Researcher: The target is a calcium-binding protein from Dankookia rubra: MQPAPNQPMGFCLGLIFRRTTMGSRTGSDAHDVIFGSAGADLLSGMGGNDMLFGGAGADTIISGTNIDVLIGGAGADTFIFQRGDGADLIADARIGIDHVLIIGVEQDEVSFHAGEDGTLQAWYGGTDGSAADHGTITLSGYTMNDVGAMRDLFIFG

The starting design is an 89-residue minibinder: SRKERLRAQLRKDLAELEAITLEELMKELSKSVSEADIIDLYEMTMDTAEAIRQALETDASEEVLENLVRAKRGIMLYRNHMKNLRKNQ

Folding the sequences together gives this model.
Amino acid sequence: MQPAPNQPMGFCLGLIFRRTTMGSRTGSDAHDVIFGSAGADLLSGMGGNDMLFGGAGADTIISGTNIDVLIGGAGADTFIFQRGDGADLIADARIGIDHVLIIGVEQDEVSFHAGEDGTLQAWYGGTDGSAADHGTITLSGYTMNDVGAMRDLFIFG
Amino acid sequence: SRKERLRAQLRKDLAELEAITLEELMKELSKSVSEADIIDLYEMTMDTAEAIRQALETDASEEVLENLVRAKRGIMLYRNHMKNLRKNQ
Repeated sequence: MQPAPNQPMGFCLGLIFRRTTMGSRTGSDAHDVIFGSAGADLLSGMGGNDMLFGGAGADTIISGTNIDVLIGGAGADTFIFQRGDGADLIADARIGIDHVLIIGVEQDEVSFHAGEDGTLQAWYGGTDGSAADHGTITLSGYTMNDVGAMRDLFIFG
Repeated sequence: SRKERLRAQLRKDLAELEAITLEELMKELSKSVSEADIIDLYEMTMDTAEAIRQALETDASEEVLENLVRAKRGIMLYRNHMKNLRKNQ
């Protein structure tokens, strides 16, 4: 099969590999694949189903809405979420090194659950068990046995 | 030698990605996420495979090859993540 497909306009931004630069990299409302540089970067997925790779350096990674996969890479990275961000995965969060910040959400608004495969999930923003503004952060490599250590990963405020 | 290792890995990755079909993903993921989400994953998979193919057919830089290895790993993480989400009833 010879693929020379007419890509939708969103694909032009979604799979574009960018030059190595320090600074901000922002996706679109389509699915995107965004790579950071070897330096400290700010990555934002915006809407859509995205993959964000921080690379080396102390990166700040904002998932955006919908289902995202976030990979911090080397360095002390900060993953930022807010209400309405959907169901996201952090593939490589490291307690004591990386941080997860949930903007506008207090510690008592976050609960921890086992996902279907036993992987630890932080549920945030829900107030009464409703899914209306409830987000989910799946933390690969962790289980409910690790809940006590989450205070060393999460920053609330 | 590092570039040669990345190219060898990407040949394996390409074969794996090209074997993935939309039908297979629909059967695996439809109880967990929406059809639109599955189509997005499939399209990202196809785009990644094409980018790998082009990189292997040209003399792509080591940085591009490394990013493509990461992108393929990301596809597999994404697929597994979607599979393990729980649709609210």

How does it sit?

Modeller: Every structure and outcome here is computed, and none comes from a binding measurement. On binder helix 3, D37 and D40 hydrogen-bond to target N49, while M44 lies against target H31, V33 and M51. Helix 4 runs from target F17, F35 and F53 across M51, I67 and V69 to D117. The following loop reaches target A87 and E116.

Researcher: What does M82H do in the first round?

Modeller: Binder M82, on helix 4, only grazes target N49 and I67. The mutation is predicted to be strongly deleterious. No reliable binding pose emerges, so contacts cannot explain why.

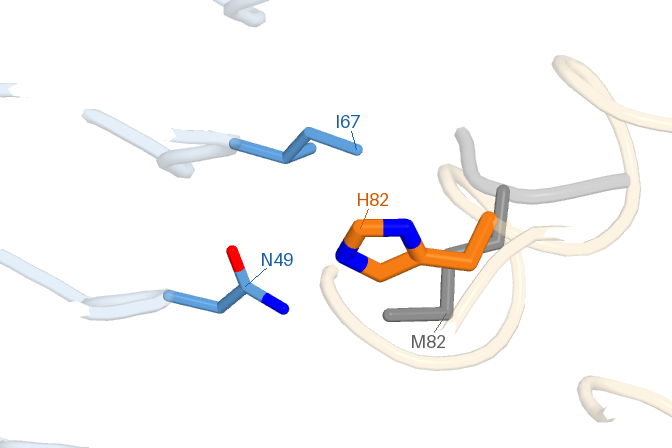
M82H beside target N49 and I67, with the old side chain gray, the new one orange and target residues blue. Dashes in these pictures mark polar contacts in a single prediction; some don't hold up in repeat predictions, and the text doesn't count them.

Researcher: And D47E, on helix 3?

Modeller: Binder D47 scarcely reaches target L15 and H31. Glutamate is superior by the score, and this design becomes the reference, the best so far, on which further mutations are made. E47 hydrogen-bonds to target H31, probably because its extra methylene supplies the reach.

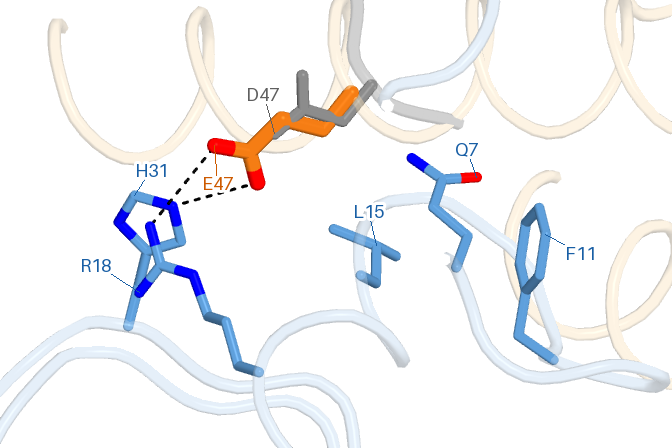
D47E with target Q7, F11, L15, R18 and H31.

Researcher: What about A51D, one turn along?

Modeller: Binder A51 lightly brushes target L13. The change is predicted to be neutral and is not kept. Aspartate only skims target C12, L13 and L15, perhaps too loosely to matter.

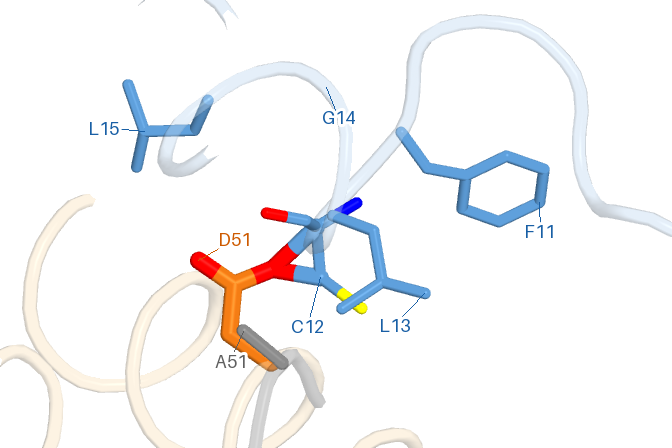
A51D with target residues F11 through L15.

Researcher: How does R53M fare?

Modeller: Binder R53, on helix 3, has no lasting contact with the target. The score is about level, so the reference stands. Methionine finds no partner either, although binder N67 now meets target F17.

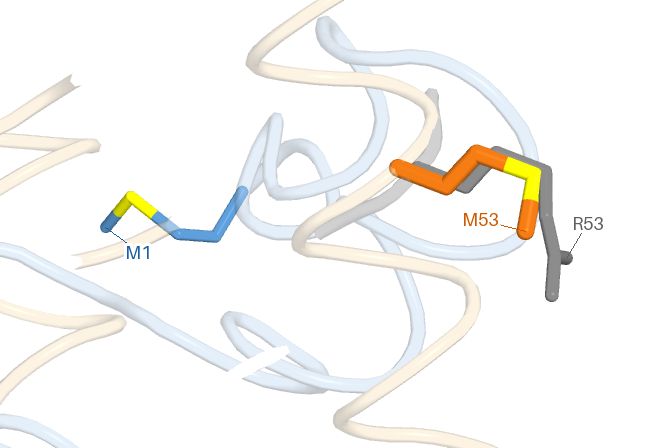
R53M with target M1.

Researcher: What happens with D37M?

Modeller: Binder D37 hydrogen-bonds to target N49 and rests against I67. Methionine is inferior by the score. It keeps the I67 contact without the hydrogen bond, and binder E43 loses touch with target H31. A nonpolar contact alone seems insufficient here.

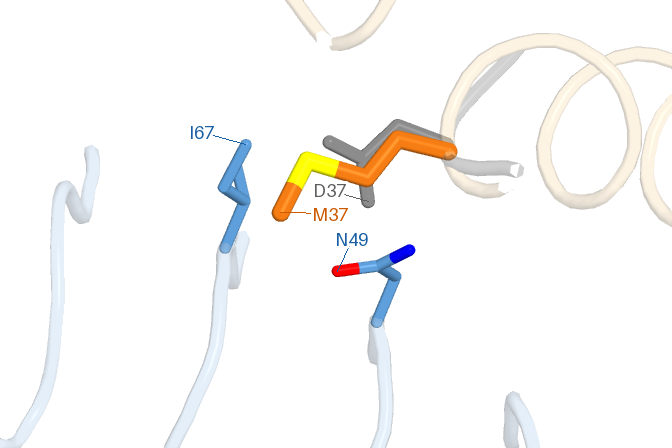
D37M with target N49 and I67.

Researcher: And reversing a charge with D40K?

Modeller: Binder D40 also hydrogen-bonds to target N49. Lysine is predicted to be strongly deleterious. It loses that bond and merely brushes target H31, suggesting that a long, positive side chain cannot stand in for the short acid.

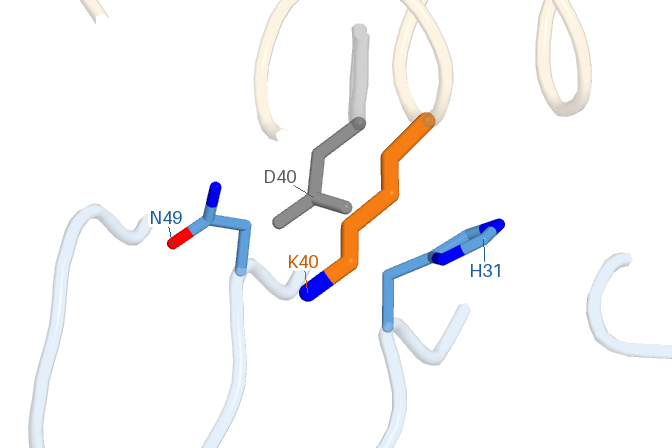
D40K with target H31 and N49.

Researcher: What about D40N?

Modeller: This swaps the acid bonded to target N49 for an amide of similar size. The result is inferior by the score. Asparagine still makes the hydrogen bond, so the negative charge itself may matter, perhaps by making aspartate a better acceptor.

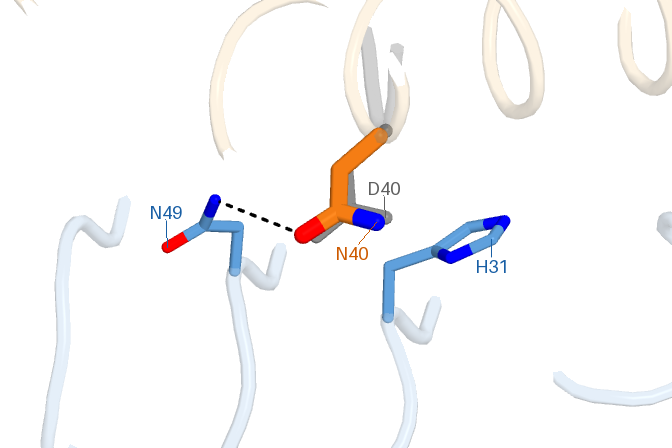
D40N with target H31 and N49.

Researcher: And D40P?

Modeller: Replacing the same partner of target N49 with proline is predicted to be deleterious. Proline leans on target H31 but cannot supply the bond, and it may also strain helix 3.

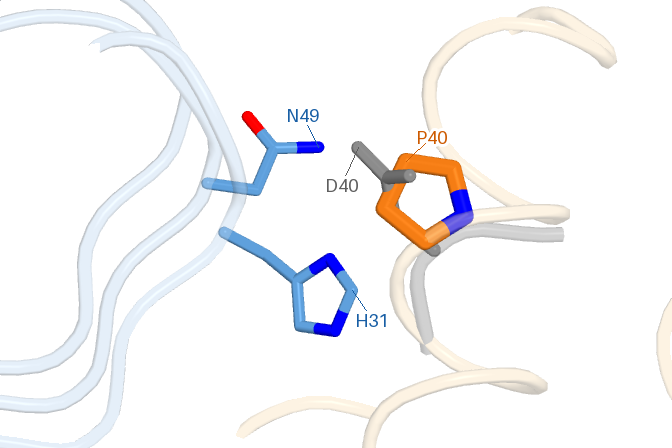
D40P with target H31 and N49.

Researcher: How does D40T compare?

Modeller: A small hydroxyl-bearing residue replaces the acid facing target N49. By the score, it is inferior to the reference. Threonine touches target H31 without bonding to N49. All of these replacements remove the carboxylate, their likeliest shared cost, and binder D40 stays.

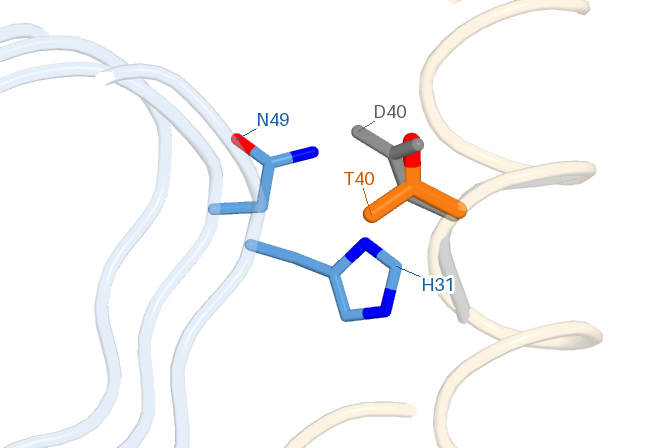
D40T with target H31 and N49.

Researcher: What does Y78L do on helix 4?

Modeller: Binder Y78 lies against target N49, M51, I67 and V69, and hydrogen-bonds to the backbone of D50 and I67. Leucine is predicted to be neutral, so tyrosine is retained. L78 keeps only the V69 contact, and binder E43 leaves target H31. However, binder L77 and M82 now meet target V69 and I67 respectively, which may compensate.

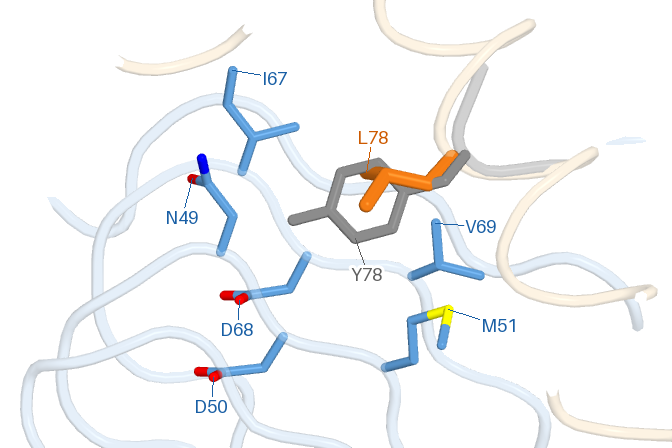
Y78L with target N49, D50, M51, I67, D68 and V69.

Researcher: And N84D, at the end of that helix?

Modeller: Binder N84 touches target D117 and hydrogen-bonds to it. The mutation is predicted to be deleterious. Aspartate stays against D117, putting two negative charges together without the bond. Repulsion probably outweighs a new hydrogen bond between binder Q89 and target Q121.

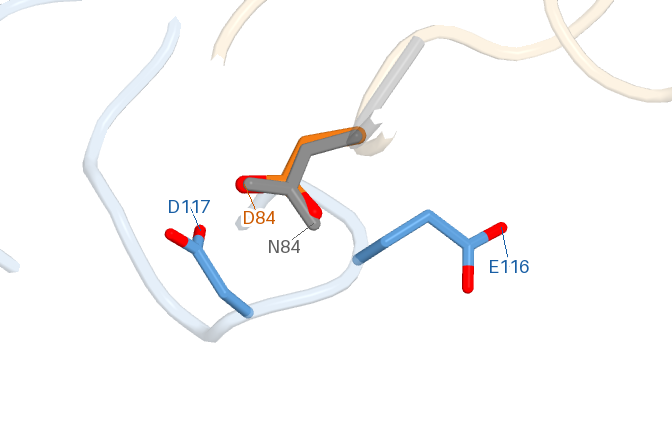
N84D with target E116 and D117.

Researcher: What comes of Y78W?

Modeller: This enlarges the ring that spans target N49, M51, I67 and V69. Tryptophan is inferior by the score. It keeps most contacts and the bond to the I67 backbone, but loses the D50 bond and its packing against I67, which binder M82 now touches. The bulkier ring may fit this patch less well.

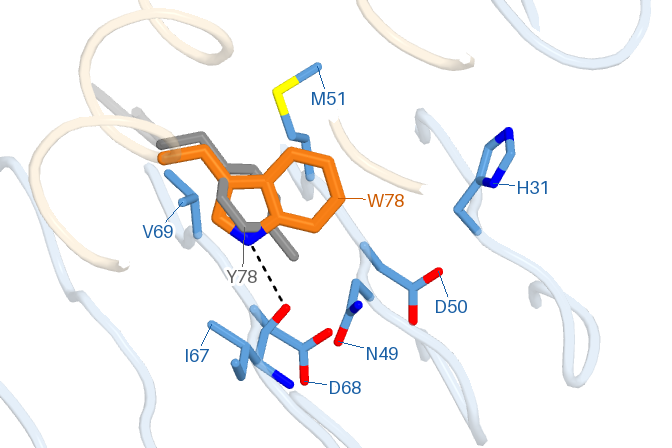
Y78W with target H31, N49, D50, M51, I67, D68 and V69.

Researcher: What about L85A, in the loop?

Modeller: Binder L85 nestles against target I67 and A87. Shortening it is predicted to be strongly deleterious. Alanine holds no stable contact, which suggests that leucine's nonpolar bulk anchors this end of the interface.

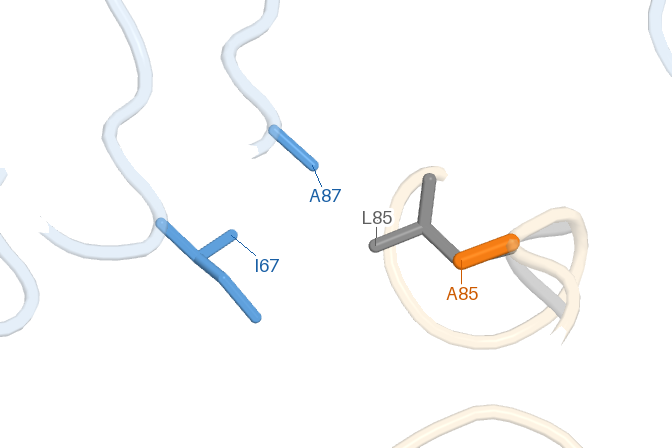
L85A with target I67 and A87.

Researcher: And M44Q, back on helix 3?

Modeller: Binder M44 covers target H31, V33 and M51. Glutamine comes out inferior by the score. It keeps H31 and M51 and bonds to the backbone of target N49, but loses V33. A polar amide probably suits this largely nonpolar patch less well.

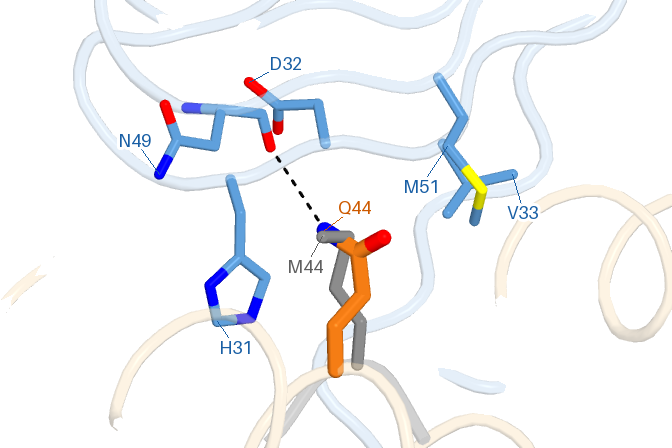
M44Q with target H31, D32, V33, N49 and M51.

Researcher: How does Y78R fare?

Modeller: The tyrosine lying across target N49, M51, I67 and V69 gives way to a charged chain. This design is far inferior by the score. Arginine touches N49 and V69 and bonds to the N49 backbone, but gives up M51, I67 and both original bonds. Binder R70 gains target F35, while binder E43 loses target H31. Placing a charge among nonpolar residues is the likely cost.

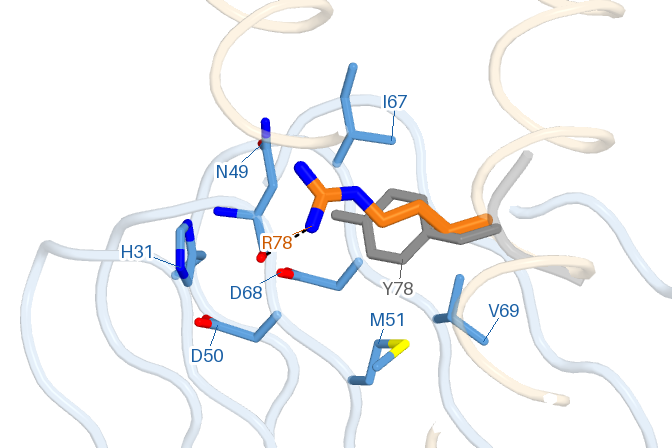
Y78R with target H31, N49, D50, M51, I67, D68 and V69.

Researcher: What does V64E do?

Modeller: Binder V64, on helix 4, makes only glancing contact with target F11. Glutamate is predicted to be beneficial and joins D47E in the reference. Both E64 and binder L68 now rest against target F17. With no salt bridge appearing, the gain may come from the longer side chain's packing.

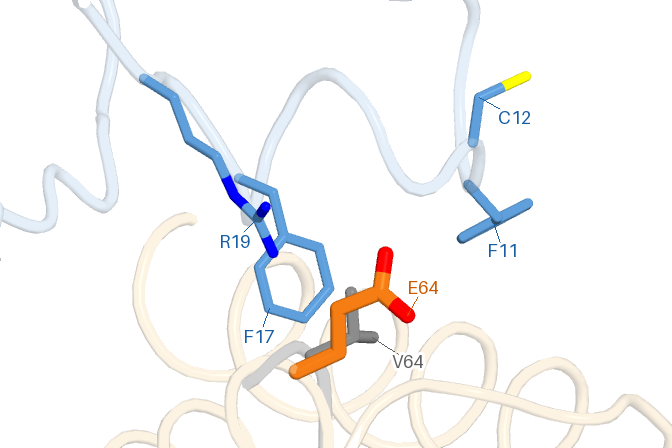
V64E with target F11, C12, F17 and R19.

Researcher: And Y78M?

Modeller: Binder Y78 still contacts target N49, M51, I67 and V69, with its backbone bonds to D50 and I67. Methionine is superior by the score and is carried forward. It lies against target N49, D68 and V69 without those bonds. Binder L77 gains target V69, and binder D40 now touches and hydrogen-bonds to target H31 as binder E43 loses that contact. A flexible, uncharged chain may let both helices settle more favorably.

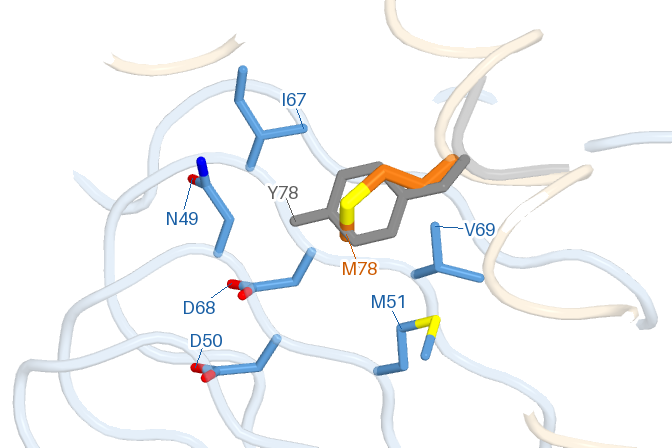
Y78M with target N49, D50, M51, I67, D68 and V69.

Researcher: What happens with M44R?

Modeller: In this reference, binder M44 still sits on target H31, V33 and M51. Arginine is predicted to be strongly deleterious. It keeps those contacts and bonds to the H31 backbone, while binder E63 and M78 gain target R19 and I67 respectively. However, the bonds from binder D40 to target N49 and from binder E47 to target H31 disappear. As with glutamine, a polar group seems ill suited here, and this larger, charged one may also disturb its neighbors.

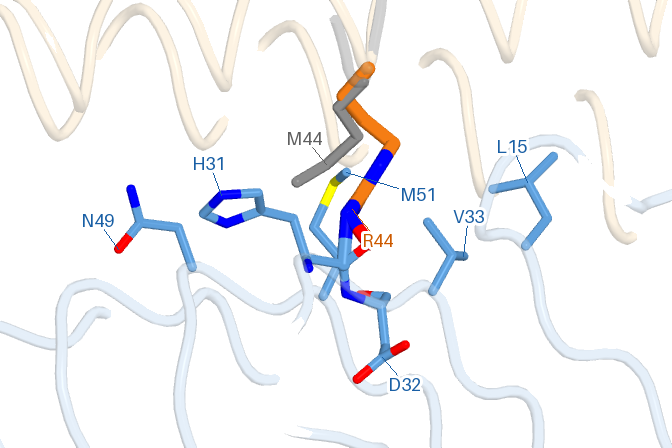
M44R with target L15, H31, D32, V33, N49 and M51.

Researcher: Which design is best overall?

Modeller: D47E+V64E+Y78M is far superior to the start by the score, and its interface is predicted with confidence. Its sequence is: SRKERLRAQLRKDLAELEAITLEELMKELSKSVSEADIIDLYEMTMETAEAIRQALETDASEEELENLVRAKRGIMLMRNHMKNLRKNQ

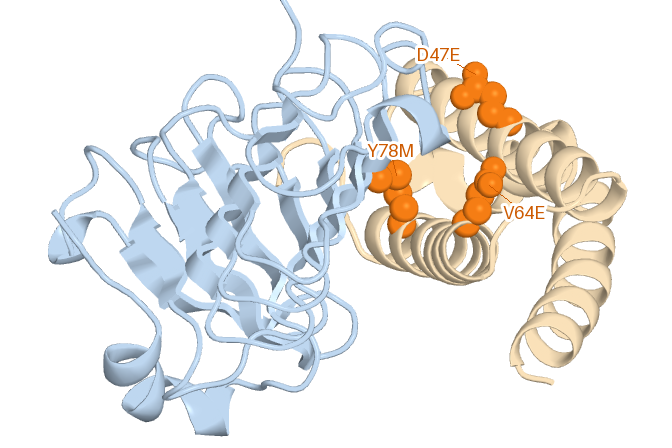
The final complex, with the target pale blue, the binder pale orange and the side chains of D47E+V64E+Y78M as orange spheres.

Researcher: What does this target want from a binder?

Modeller: The predictions favor acidic side chains around target H31 and N49: aspartate at binder positions 37 and 40, and the longer glutamate at 47. Beside them, they favor nonpolar packing, with binder M44 on target V33 and M51, binder M78 on target V69, and binder M82 and L85 on target I67. Toward the edges, they prefer binder E64 against target F17 and an uncharged hydrogen-bond donor, binder N84, facing target D117.

On the binder, they disfavor removing the acids at 37 or 40, glutamine or arginine at 44, tryptophan or arginine at 78, histidine at 82, an acid at 84 and a small residue at 85. A new hydrogen bond is not enough in itself: at 44 and 78, methionine is predicted to do better than the alternatives that bond to the target's backbone.